# Designing a nanobody against an archaeal integrase

The target is an archaeal integrase, possibly just one domain of it: MIREFPEPLRSEVKRFLLERADRVRSEEARRNYLKVAKSLARLAGIRSLTELNRETYFRWKRVLVSEDISDFTLKAYTQYVKALIR

The starting nanobody, numbered sequentially along the chain: QVQLQESGGGLVQAGGSLRLSCAASGSTSGIISMGWYRQAPGKQRELVAAISRRGRTQYANSVKGRFTISRDNAANTVYLQMNSLKPEDTAVYYCNVILKLNDTRYLWYWGQGTQVTVSS

The two are predicted to dock like this:
């Protein structure tokens, strides 16, 4: 089953990546931004980057830390989300 | 479907300690995280501490080193040990649980809140 990547979030993240194409050059980093953005929708129910704030960030993080992921992956995901907030 | 019973709040002098407890009952098998939020007058509700089913913890920067969250999985109970309390810790403290229904649905349950007042 294909998981939803809702609009306007999908378009907003793609625009973010286009605007930073000179700084986010690796295909892996671009994929990770998209993967992390999808997790914001799935775990925290956000549908737009404008909904991403301190409260929704911690909602997302509380669900994320309940997953069976490494501390390294958790830290990486957190850094990507913080970049999206800026 | 999930009921939360909070206890342990009260009045304490700065430098003192309190221990909050919250017991979850009802349909508790899907609980993936338990935690504490607080809300001071005129401020937004903020996360204080959370603990996952597997024991992974999170803390607000303002309470790190002073507060400790722990969980008794058999009792479905979460505790918040609050040491070195400051007047700025004064707030209503809310127990919260996250229940996972499926991969795309999470339910958030809240307690009624317990007052913590730290006097100087």
């Amino acid at each position: 089953m294909i998981r939803e990547f809702p609009e306007p979030l999908r378009s907003e993240v793609k625009r973010f990546l286009l605007e930073r194409a000179d700084r986010v050059r690796s295909e892996e980093a671009r994929r990770n931004y998209l993967k992390v953005a999808k997790s914001l929708a799935r775990l925290a129910g956000i549908r737009s980057l404008t909904e991403l704030n301190r409260e929704t960030y911690f909602r997302w993080k509380r669900v994320l830390v309940s997953e069976d992921i490494s501390d390294f992956t958790l830290k990486a995901y957190t850094q990507y989300v913080k970049a999206l907030i800026r | 479907q999930v009921q939360l019973q909070e206890s342990g709040g009260g009045l304490v002098q700065a430098g003192g300690s309190l221990r909050l407890s919250c017991a979850a009952s009802g349909s508790t098998s899907g609980i993936i995280s338990m935690g504490w939020y607080r809300q001071a007058p005129g401020k937004q509700r903020e996360l204080v501490a959370a603990i996952s089913r597997r024991g992974r913890t999170q803390y607000a920067n303002s309470v790190k080193g002073r507060f400790t969250i722990s969980r008794d999985n058999a009792a479905n109970t979460v505790y918040l040990q609050m040491n070195s309390l400051k007047p700025e810790d004064t707030a209503v403290y809310y127990c919260n649980v996250i229940l996972k229904l499926n991969d795309t649905r999470y339910l958030w349950y809240w307690g009624q809140g317990t007052q913590v007042t730290v006097s100087s």

All structures and all gains or losses in binding described here are computed predictions, and none has been checked by experiment.

## 1. I98E

With I98E, the modelled interface deteriorates relative to the starting nanobody, our initial template. Binder I98, in CDR3, lies against target R62 and V63. Glutamate keeps the V63 contact and forms a salt bridge with target R59, but both it and binder W108 lose touch with R62. The new ion pair probably does not repay the lost nonpolar packing, and we keep isoleucine.

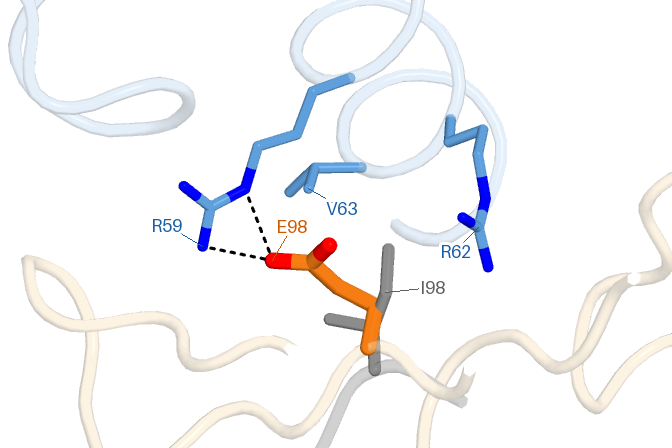
I98E beside target R59, R62 and V63, with the old side chain in gray, the new one in orange and target residues in blue. Dashes in these pictures mark polar contacts in a single prediction; some don't hold up in repeat predictions, and the text doesn't count them.

## 2. D103E

D103E leaves the modelled interface essentially unchanged. The CDR3 aspartate only grazes target R42, whereas the longer glutamate makes a salt bridge and a backbone hydrogen bond with it. Meanwhile, binder L47 and Q58 slip off target R62, which may cancel any benefit. The template stays as it is.

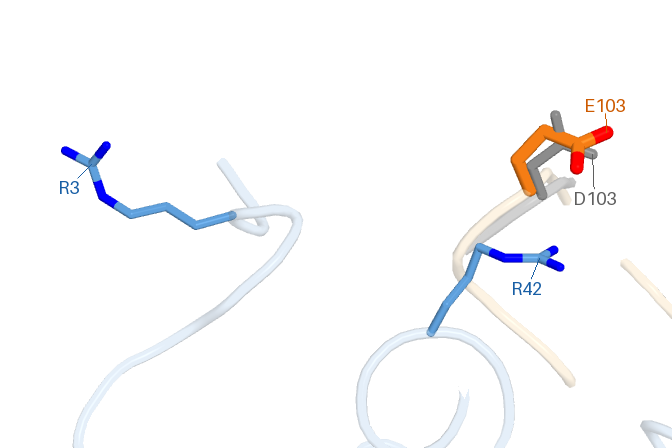
D103E with target R3 and R42.

## 3. S33N

S33N improves the modelled interface. In CDR1, serine offers a hydrogen bond to target R62. Asparagine retains that bond, rests against R62, and adds hydrogen bonds to its backbone and to target S66. The amide reaches further and can both donate and accept, which seems to suit these partners on successive turns of a helix.

Elsewhere, binder S52 takes up contact with target V65 as binder Q58 gives it up, and binder T104 meets target R42. This design becomes the template.

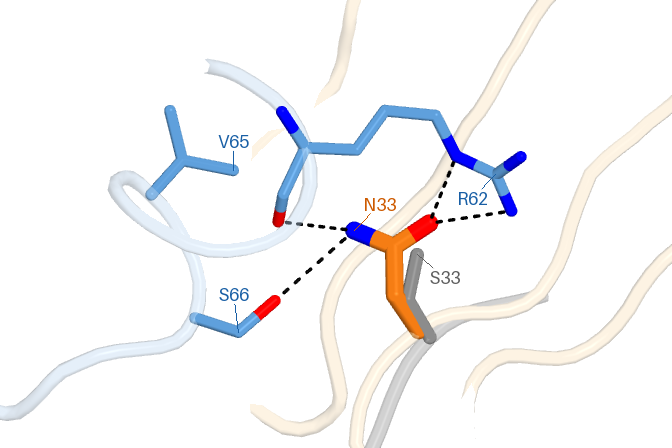
S33N with target R62, V65 and S66.

## 4. I98R+T104I+Y106D

The modelled interface deteriorates sharply with I98R+T104I+Y106D. In the template, these CDR3 residues cover a stretch of the target: I98 touches R62 and V63, T104 touches R42, and Y106 lies on L43 and V63 while hydrogen bonding to E67.

The variant cannot be placed reliably, so it has no new contacts to inspect. An arginine near the target's arginines and an aspartate on its hydrophobic patch are both plausible liabilities, but their effects cannot be separated. None of the changes is kept.

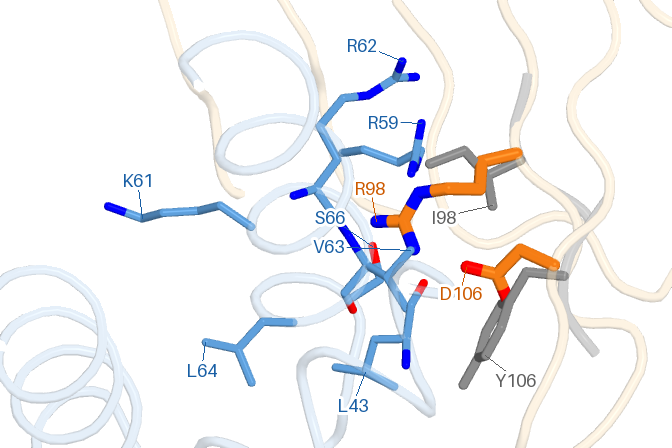
Y106D and I98R laid onto the template's pose, with target residues including L43, R59, R62 and V63.

## 5. N33V

N33V alone makes the modelled interface deteriorate severely. The binding geometry becomes uncertain once the asparagine that bonds to target R62 and S66 is gone. Valine has no side-chain donor or acceptor, and its branching may fit poorly here. Since serine also supports a complex, the likely requirement is a polar group, and N33 stays.

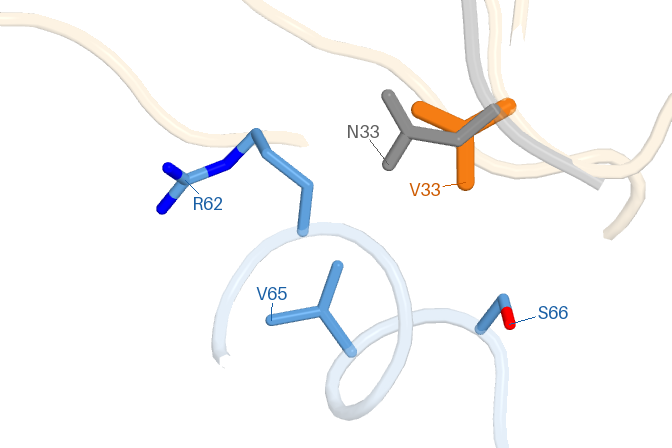
N33V with target R62, V65 and S66.

## 6. R56L+Q58N+T104N

Under R56L+Q58N+T104N, the modelled interface deteriorates. Binder R56, in CDR2, hydrogen bonds to the backbone of target V65 and I69, leans on V65 and L74, and pairs with D71. Leucine can make none of those polar interactions and merely brushes V65.

Binder N58 gives up target R62 for a glancing contact with target F58, and binder N104 hardly reaches target R42. Binder D103 and W108 also lose their respective contacts with target R42 and R62. Removing R56 looks the costliest change, although this design does not isolate it. We retain the template.

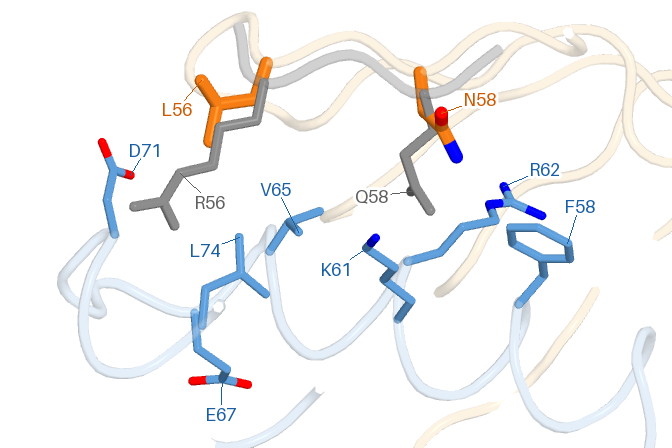
R56L and Q58N with target residues including F58, R62, V65, D71 and L74.

## 7. G35Q+R54D+Y106W

G35Q+R54D+Y106W causes a large deterioration of the modelled interface, and no dependable arrangement of the complex emerges. In the template, binder G35 sits at the edge of contact with target R62, and binder R54 is similarly marginal at target D68. Binder Y106 engages target L43, V63 and E67.

Glutamine could crowd R62, aspartate could repel D68, and tryptophan adds bulk while removing the tyrosine hydroxyl. Any of these might contribute, and all are dropped.

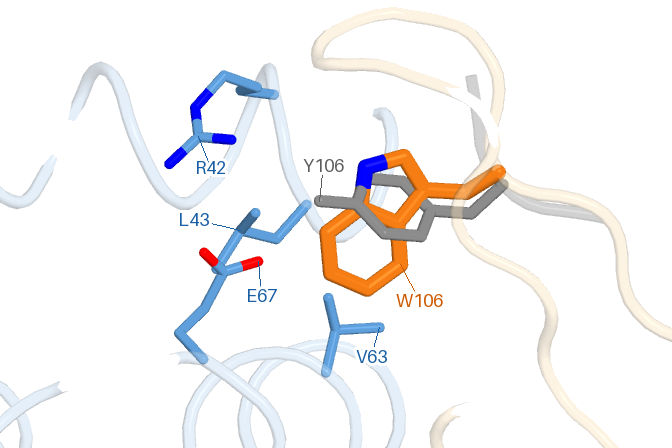
Y106W laid onto the template's pose, with target R42, L43, V63 and E67.

## 8. T104R

T104R makes no appreciable difference to the modelled interface. The CDR3 threonine rests against target R42, while the arginine instead ends up near target R3, another positive charge. The contacts do not explain why this costs so little, though a flexible side chain at the rim may escape into solvent. The template keeps threonine.

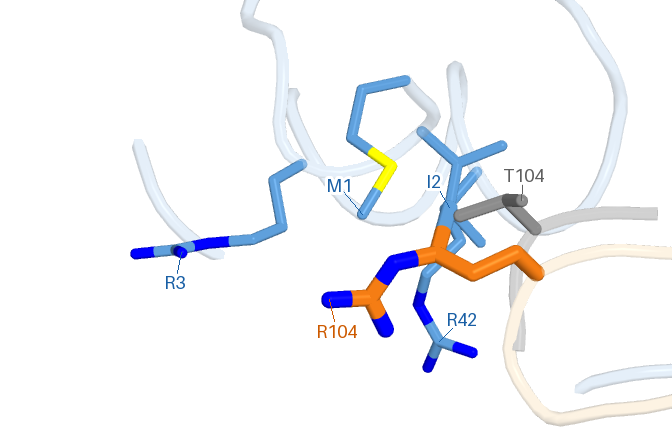
T104R with target M1, I2, R3 and R42.

## 9. N33D+Q58E+D103E

For N33D+Q58E+D103E, the modelled interface deteriorates. Binder D33 forms a salt bridge with target R62 and still bonds to S66, but loses the hydrogen bond to the R62 backbone, as expected when an amide donor is removed. Binder E58 leaves R62 and only skims target F58 and K61, and binder E103 is left with a faint contact to target R42.

Binder I32 also loses its backbone hydrogen bond to target S66, and binder S52 comes away from V65 and S66. Matching this basic surface with acids appears not to compensate for a looser fit. The template is unchanged.

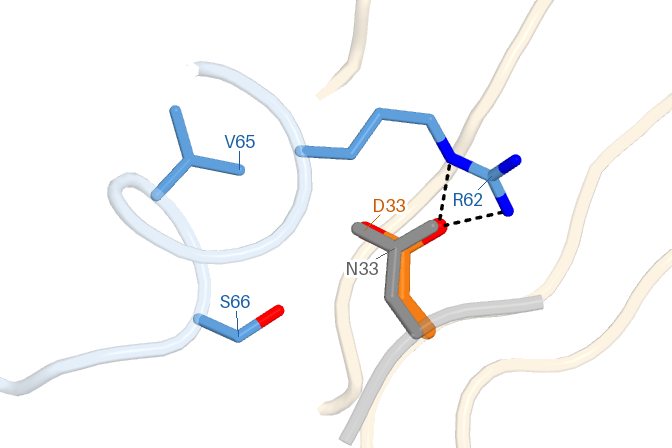
N33D with target R62, V65 and S66.

## 10. G35S+K100M+D103S

The modelled interface deteriorates markedly with G35S+K100M+D103S. Binder S35 gains a hydrogen bond to target R62, but binder Q58 and W108 lose contact with that arginine. In CDR3, K100 had only a weak approach to target E67, and methionine finds no lasting partner. S103 preserves the backbone hydrogen bond to target R42.

These modest shifts do not fully account for so large a loss. Even a serine at position 35 may disturb the fit around R62, but the other changes could share the blame. We discard the set.

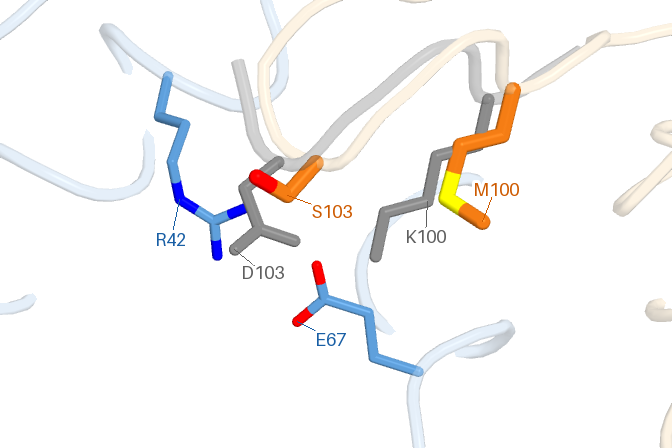
D103S and K100M with target R42 and E67.

## 11. Q58L

Q58L improves the modelled interface. The CDR2 glutamine touches only target R62, whereas leucine nestles against K61, R62 and V65. Lysine and arginine have long hydrocarbon stems, and together with valine they can present a nonpolar surface. That would explain why leucine settles here while asparagine and glutamate, in the earlier combinations, made only fleeting contact.

Binder N96 also gains a backbone hydrogen bond with target R62, while binder L47 loses its contact there. L58 joins N33 in the template.

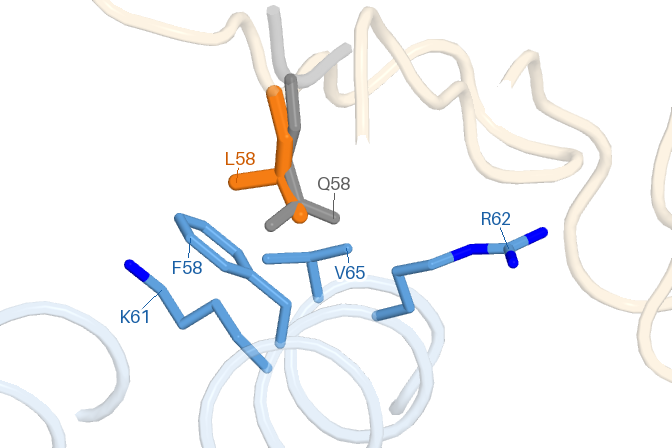
Q58L with target F58, K61, R62 and V65.

## 12. S52T

Conservative as it is, S52T makes the modelled interface deteriorate. In this template the CDR2 serine touches target S66. Threonine touches V65 as well, and binder L47 returns to target R62. However, binder R56 loses a hydrogen bond to the backbone of target E67, and binder N96 loses its backbone bond with R62. The extra methyl group may push the neighbouring hydrogen bonds out of register, so we keep serine.

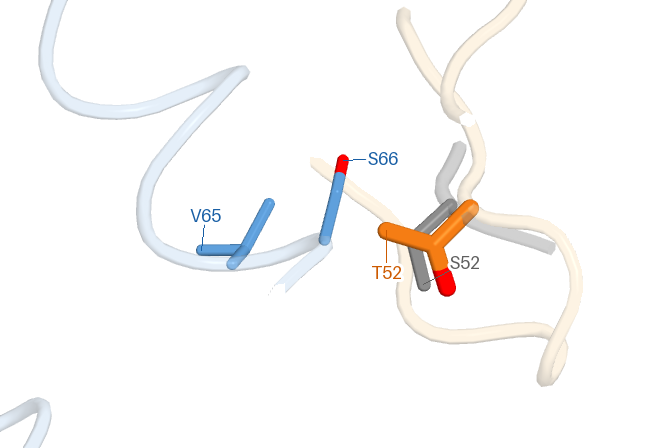
S52T with target V65 and S66.

## 13. G35L+R56Y+Y106Q

G35L+R56Y+Y106Q brings a steep deterioration of the modelled interface, leaving the nanobody's position unresolved. Leucine adds bulk where binder G35 approaches target R62. Tyrosine cannot reproduce the salt bridge from binder R56 to target D71, and is unlikely to match its bonds to the backbone of V65, E67 and I69. Glutamine removes the ring that binder Y106 lays over target L43 and V63. With several sites disturbed at once, no single cause can be assigned, and the template stands.

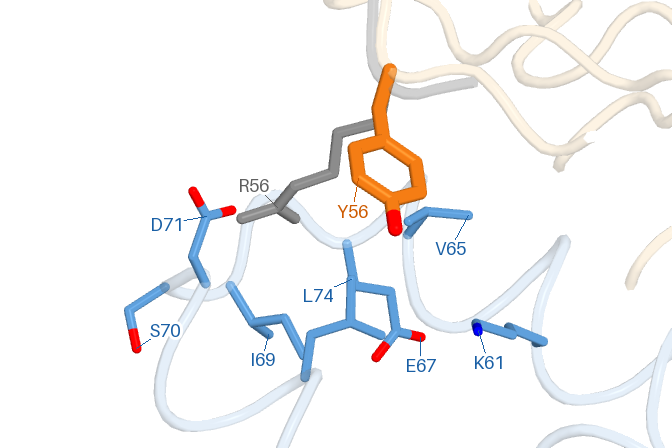
R56Y with target residues including V65, E67, I69, D71 and L74.

## 14. D103W

With D103W, the modelled interface holds roughly steady. The backbone hydrogen bond with target R42 survives, the indole now lies against that arginine, and binder K100 gains a salt bridge to target E67. These additions bring no clear predicted benefit. Position 103 seems tolerant, perhaps because its hydrogen bond does not depend on a particular side chain. The change is not adopted here.

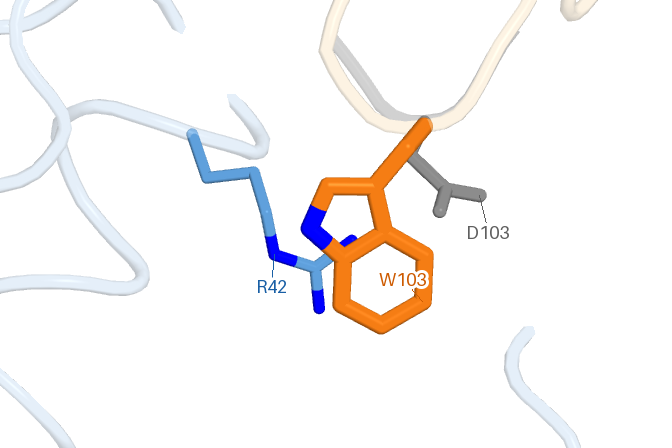
D103W with target R42.

## 15. R54F+D103W+W108D

R54F+D103W+W108D improves the modelled interface. Binder R54 has no persistent partner in the template, but phenylalanine spreads over target S66, E67 and D68, where the helix runs into a loop. Nearby, binder S52 and R53 gain hydrogen bonds to the backbone of target V65 and S66 respectively, and binder L47 regains target R62.

In CDR3, W103 again lies against target R42. Binder D108 trades the tryptophan's packing with target R59 and V63 for a salt bridge to R59. D103W alone was neutral, which suggests that the gain involves R54F, W108D or the combination, but neither change is tested alone. All of them enter the template.

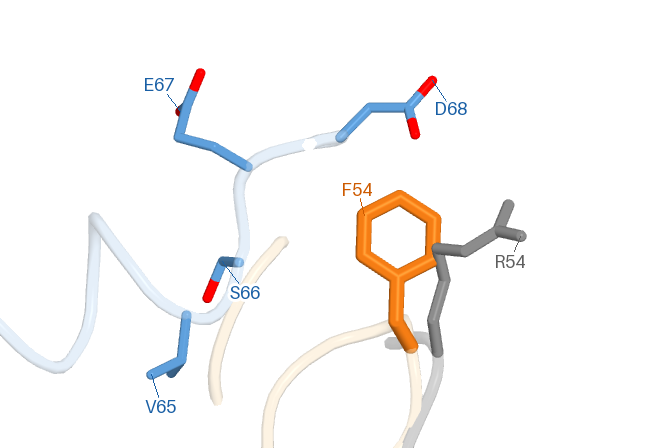
R54F with target V65, S66, E67 and D68.

## 16. G35R

The modelled interface deteriorates drastically with G35R, which yields no trustworthy docking geometry. Binder G35 just reaches target R62, and an arginine would bring both bulk and like charge into that space. Every design that replaces this glycine, whether with glutamine, serine, leucine or arginine, fares much worse, so lack of room is the simplest common explanation. Only arginine is tested on its own. Glycine stays.

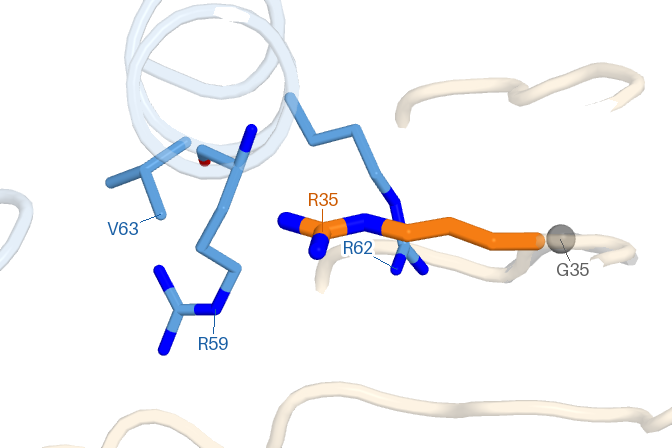
G35R laid onto the template's pose, with target R59, R62 and V63.

## The resulting design

The best design overall is design 15, which carries S33N+R54F+Q58L+D103W+W108D. Its modelled interface is predicted with confidence and is much improved over that of the starting nanobody.

Its sequence is: QVQLQESGGGLVQAGGSLRLSCAASGSTSGIINMGWYRQAPGKQRELVAAISRFGRTLYANSVKGRFTISRDNAANTVYLQMNSLKPEDTAVYYCNVILKLNWTRYLDYWGQGTQVTVSS

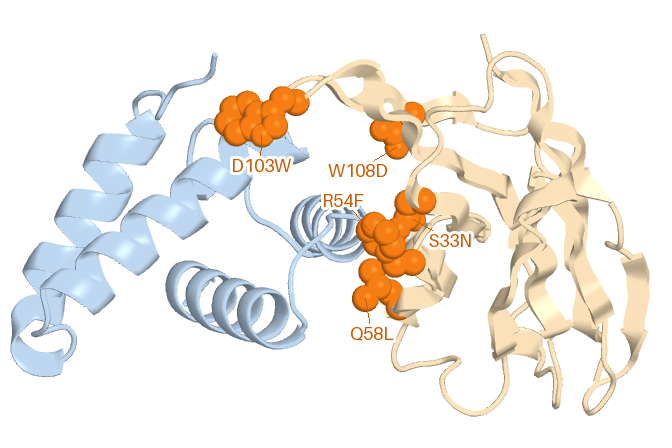
The whole final complex, with the target in pale blue, the binder in pale orange and the side chains that differ from the start as orange spheres.

## What the target wants from a binder

The predictions favor a close fit around target R62 and the helix leading to S66. Binder N33, Y37 and N96 hydrogen bond to R62, while L47, A50, L58 and I98 lie against it. Position 33 does best with an amide that can also reach target S66. Positions 58 and 98 favor aliphatic side chains that cover target V65 and V63, along with the stems of the basic residues beside them.

Where that helix ends, the predictions favor a small serine at binder position 52 and an arginine at 56 that reaches the target's backbone and D71. In CDR3, they support keeping Y106 over target L43 and V63, although positions 56 and 106 were changed only in combinations. A ring at binder position 54 and an acid at 108, facing target R59, are favored as part of a set. Positions 103 and 104, near target R42, appear more forgiving.

The changes to avoid, according to the predictions, are a side chain at binder position 35, valine at 33, extra bulk at 52, and charge in place of I98. Although this face of the target is rich in arginine, a new salt bridge tends not to help when it comes at the expense of packing or backbone hydrogen bonds around target R62.